The target was cytochrome c556 from Betaproteobacteria. The site was a helical surface where nonpolar side chains lay among charged and polar ones.

Target sequence: MTITKVVLGTSLVWLFAGPTAIAQDRKAEQAIKHRRAAFVLMSTYFSRLLQTVEGDRPFDPILVAKDAKLVEELSRLPWEGFAPGTERGDTRAKEEVWLDDEQFKRLTVELQARTSDLSKVAAGGNLARLKVAFEQTRDVCNACHKDFRKK

The starting design was a 65-residue minibinder: MSVSEKDIERFREIARQYLLLMRLQRRMKESGEASSEDLAAAAQLLRFLEKRMDEYMKRFEKARR

All structures and changes in binding described here were predicted by computation, not observed experimentally.

Binder helix 1 initially placed Q17, L20 and L24 against target L77, E73, and the Y45/L70 pair, respectively. Binder helix 2 ran along target Q30 to T44. Binder R16 formed a salt bridge with target E73, as did binder R10 and R52 with target E80. Each trial was made from, and compared with, the best design so far, termed the parent sequence.

Trial 1 combined Q17M, A41I and L45V and gave a much poorer predicted binder. Binder A41 had fitted against target A37, V40 and L41, with binder L45 nearby on target H34, A37, A38 and L77. A branched isoleucine may have crowded this area, but the complex could not be modelled reliably and the replacements were not separable.

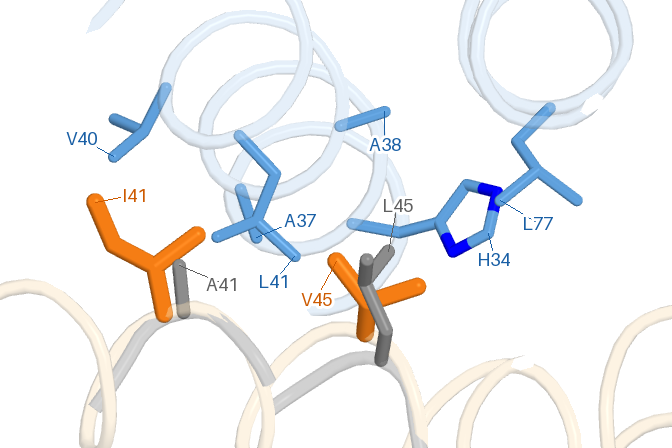
L45V and A41I on the parent pose near target H34, A37, V40 and L41, with old side chains gray, new ones orange and target residues blue. Only one of the repeated predictions is pictured each time, with dashes for its possible hydrogen bonds; the discussion ignores those that don't recur across predictions.

In trial 2, L24V was predicted to diminish binding. The shorter valine touched target L70, E73 and L74 but no longer Y45. The binder shifted, making new contacts along helix 1 but losing the R16 salt bridge and packing against target V40. Leucine's reach probably helped set the helix's position.

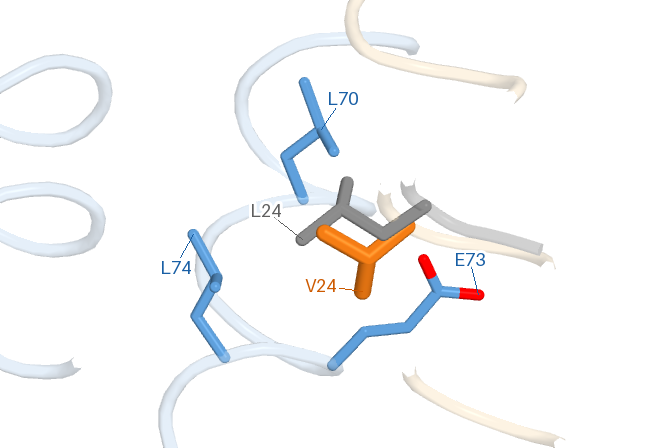
L24V near target L70, E73 and L74, with the parent laid onto the new pose.

Trial 3, with R16K, L20K and A42S, had a strongly negative predicted effect. Binder R16 and L20 had both engaged target E73, whereas A42 only grazed target L41. Lysines could in principle pair with the glutamate, but no dependable pose emerged to show what changed.

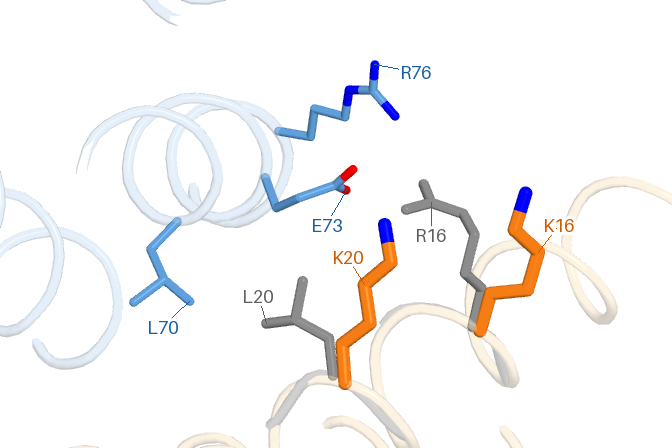
R16K and L20K on the parent pose near target L70, E73 and R76.

The E33Y variant of trial 4 was expected to be a weaker binder. Neither side chain at this binder loop position touched the target consistently, so the contacts did not explain the result.

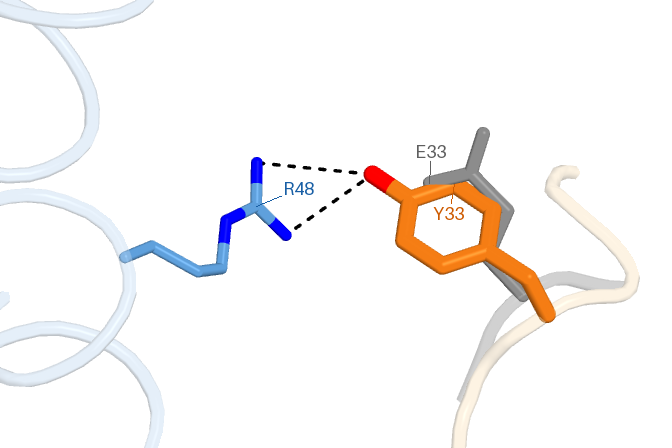
E33Y near target R48.

In trial 5, A41W was predicted to diminish binding sharply. Alanine had sat closely against target A37, V40 and L41, and no reliable complex was found with tryptophan. The large ring probably kept the helices from approaching each other.

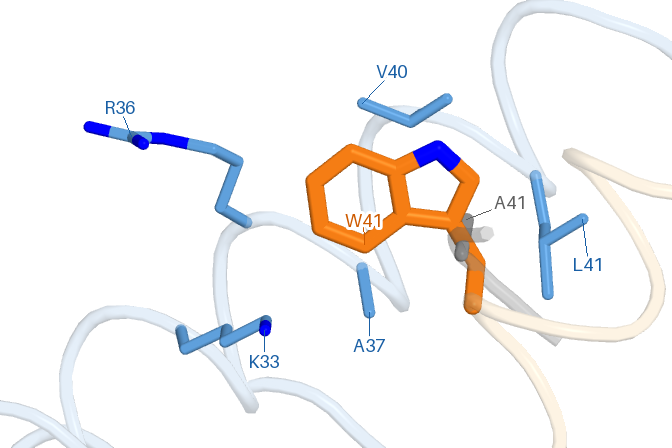
A41W near target K33, R36, A37, V40 and L41.

Trial 6 introduced R10N, L21R and D38N, yielding a far poorer predicted binder. The replacements removed the charge that paired with target E80, put a charge beside target L41, L74 and L77, and neutralized the aspartate hydrogen-bonded to target T44. Any could have contributed, and the pose was too uncertain to interpret.

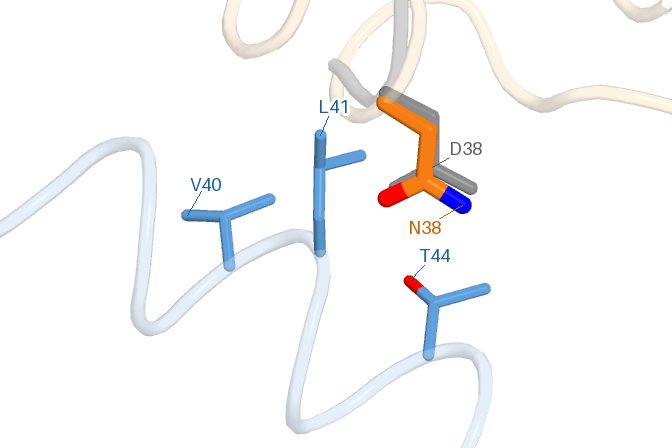
D38N on the parent pose near target V40, L41 and T44.

For L21D, in trial 7, the predicted effect was strongly negative. Binder L21 had only brushed target L41, L74 and L77, yet with aspartate the binder docked differently, leaving this residue loosely beside target T44 and R48. A carboxylate would be costly to bury among leucines.

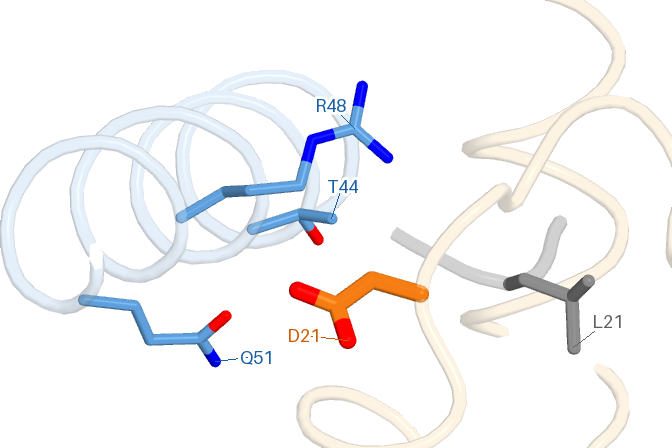
L21D near target T44, R48 and Q51, with the parent laid onto the new pose.

Trial 8 tested F48Y, which was predicted to boost binding. Phenylalanine in binder helix 2 had rested on target H34; tyrosine kept that contact and also reached Q30 and A31. The added hydroxyl plausibly suited this partly polar end of the site. This variant became the parent sequence.

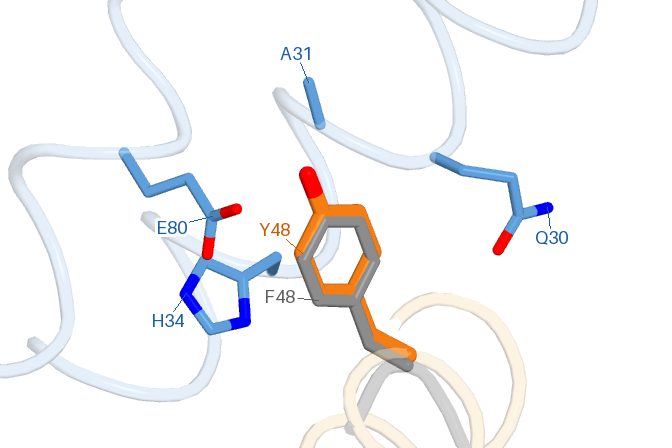
F48Y near target Q30, A31, H34 and E80.

In trial 9, L20R gave a poorer predicted binder. Arginine kept leucine's packing on target E73 and added a salt bridge to it, but binder R16 lost its own bridge to that residue and moved away from target R76. The new ion pair thus appeared merely to displace an existing one.

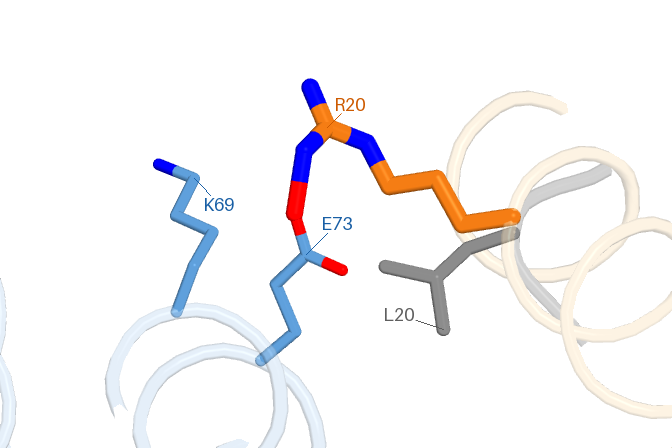
L20R near target K69 and E73.

Trial 10 joined L20R, L24V and M28F, and the variant was expected to be a much weaker binder. These helix 1 positions had faced target E73, Y45 and L70, with M28 lightly touching L41 and Y45. No trustworthy pose was obtained. The first two replacements had each been unfavorable alone, so the role of M28F remained unknown.

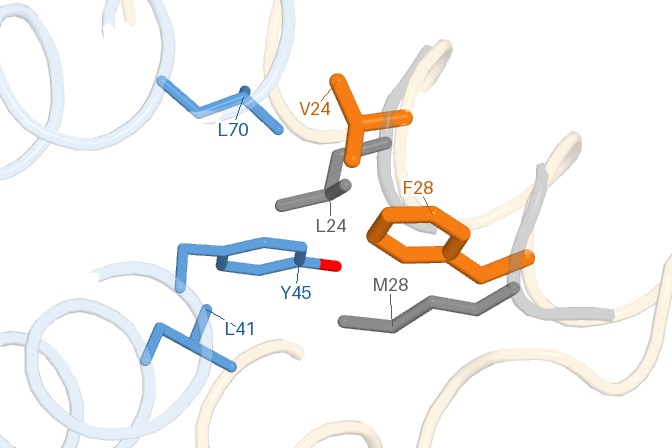
L24V and M28F on the parent pose near target L41, Y45 and L70.

L21A, in trial 11, was predicted to diminish binding greatly. Alanine retained only a faint contact with target L77. Binder I14, L24 and R27 gained contacts, but L24 left target Y45 and R16 lost its salt bridge. Together with L21D, this suggested that leucine's nonpolar bulk supported the interface despite its light contacts.

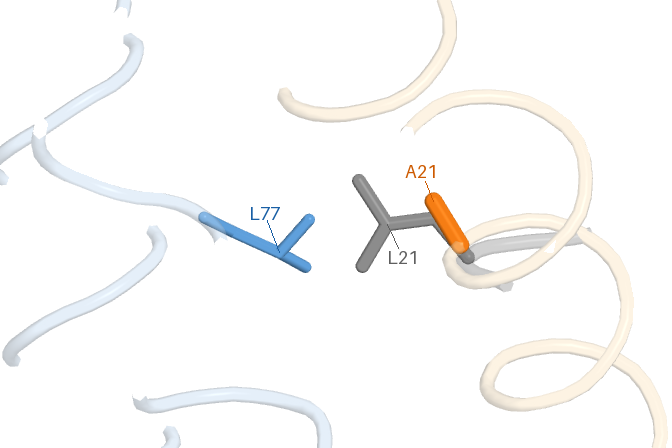
L21A near target L77, with the parent laid onto the new pose.

Trial 12 combined I14T, L21A and A41L, with a strongly negative predicted effect. The binder adopted another pose, in which none of these positions held a lasting contact, and the fit of position 41 against target A37, V40 and L41 was gone. L21A had been damaging alone, so the other replacements could not be judged.

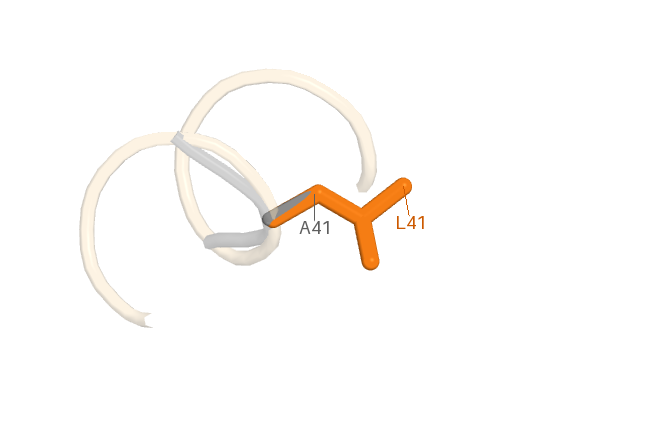
A41L, with the parent laid onto the new pose and no target residue close enough to draw.

In trial 13, Q44F produced a much poorer predicted binder. Binder Q44 had hydrogen-bonded to target Q30 and lain against K33 and A37, whereas phenylalanine found no stable partner. The binder shifted, losing the R16 salt bridge and the contact of L24 with target L70. The amide's hydrogen bond, which phenylalanine cannot make, probably helped anchor helix 2.

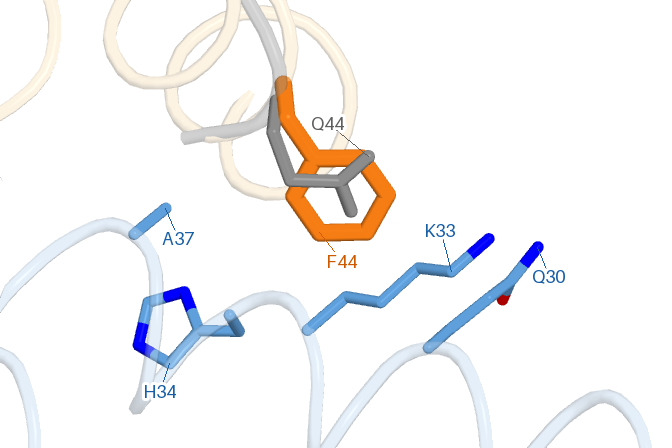
Q44F near target Q30, K33, H34 and A37.

Trial 14, with Q17D, L20R and Q44F, was predicted to diminish binding substantially. D17 only skimmed target E73 and L77, where glutamine had packed on L77, and R20 again took over the R16 salt bridge. F44 did pack on target Q30, K33 and H34, but without the hydrogen bond, and binder Y48 lost contact with Q30. The loss could not be assigned to one replacement.

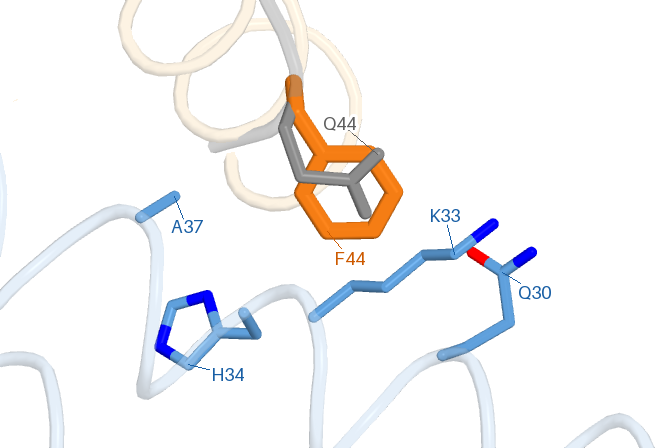
Q44F near target Q30, K33, H34 and A37.

The variant of trial 15, carrying S4I, I14T and L45V, was expected to be a stronger binder. Binder positions 4 and 14 had no persistent target contact before or after. Valine at 45 touched only target A37, giving up H34, A38, L41 and L77. Binder D38 also lost its packing on target L41, while Y48 gained contact with target E80. A smaller residue may have let helix 2 settle differently, but no replacement was tested alone. All three entered the parent sequence.

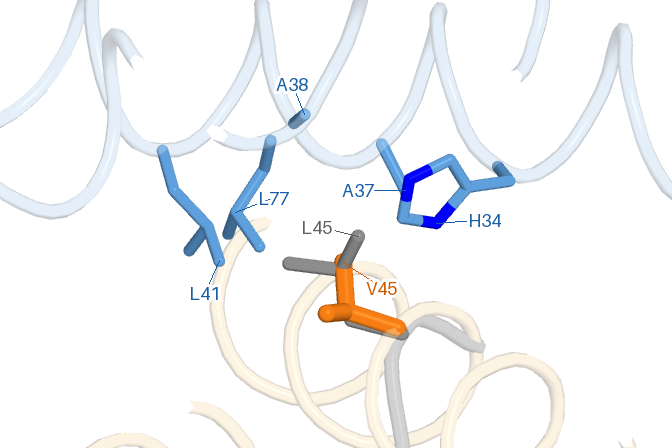
L45V near target H34, A37, A38, L41 and L77.

Trial 16 applied L20R to this parent sequence, and the predicted effect was negative. Arginine lay against target E73 as leucine had, this time without a salt bridge. The contacts gave no clear cause, although both single L20R trials suggested that an added charge here brought no net benefit.

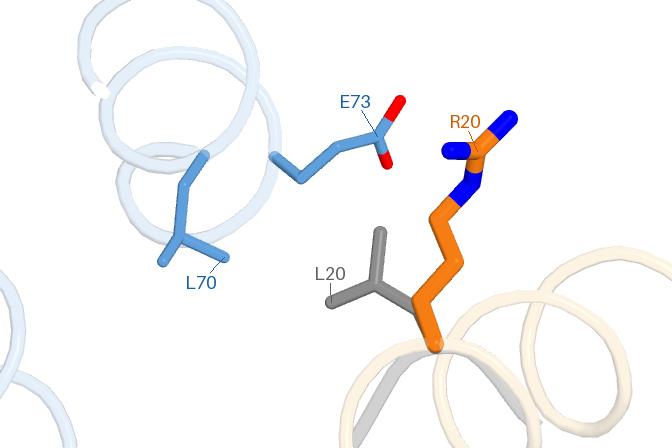
L20R near target L70 and E73.

Trial 17 combined L20R, E33Q and Q44F and gave a far poorer predicted binder. It altered the loop, replaced the leucine on target E73 and removed the amide bonded to target Q30. No pose could be assigned with confidence, though the outcome agreed with the separate L20R and Q44F trials.

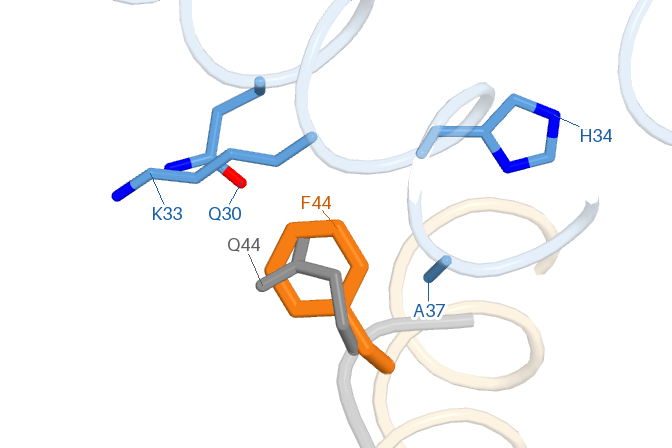
Q44F near target Q30, K33, H34 and A37.

The best design was that of trial 15, differing from the start by S4I, I14T, L45V and F48Y. It was expected to be a much stronger binder than the starting design, and its interface was modelled with confidence.

Final sequence: MSVIEKDIERFRETARQYLLLMRLQRRMKESGEASSEDLAAAAQVLRYLEKRMDEYMKRFEKARR

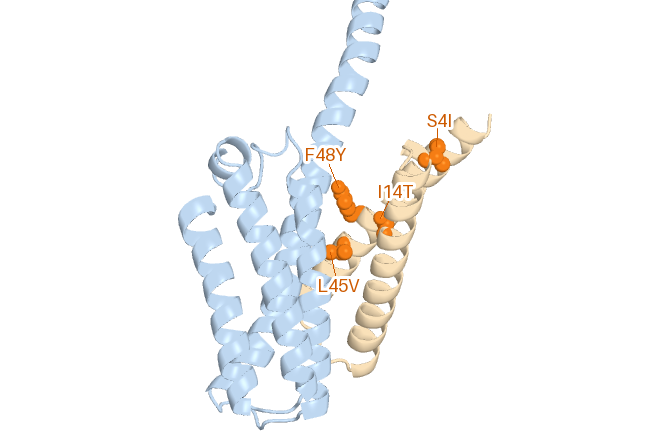
The final complex, with the target pale blue, the binder pale orange and side chains differing from the start as orange spheres.

On binder helix 1, the predictions favored leucine at 21, beside the target's leucine patch, and at 24, spanning target Y45 and L70. Leucine was also preferred to arginine at 20, with R16 supplying the salt bridge to target E73. On helix 2, they favored a small alanine at 41 against target A37, V40 and L41, a hydrogen-bonding glutamine at 44 for target Q30, and tyrosine at 48 over target Q30, A31, H34 and E80. Valine at 45 was compatible with the best predicted binding. The final interface also included binder Q17 on target L77, M28 on Y45, D38 hydrogen-bonded to T44 and R52 paired with E80, although none of these was tested alone. The predictions argued against bulk at 41, shortening 21 or 24, charge at 20 or 21, tyrosine at loop position 33, and trading the polar contact at 44 for an aromatic ring.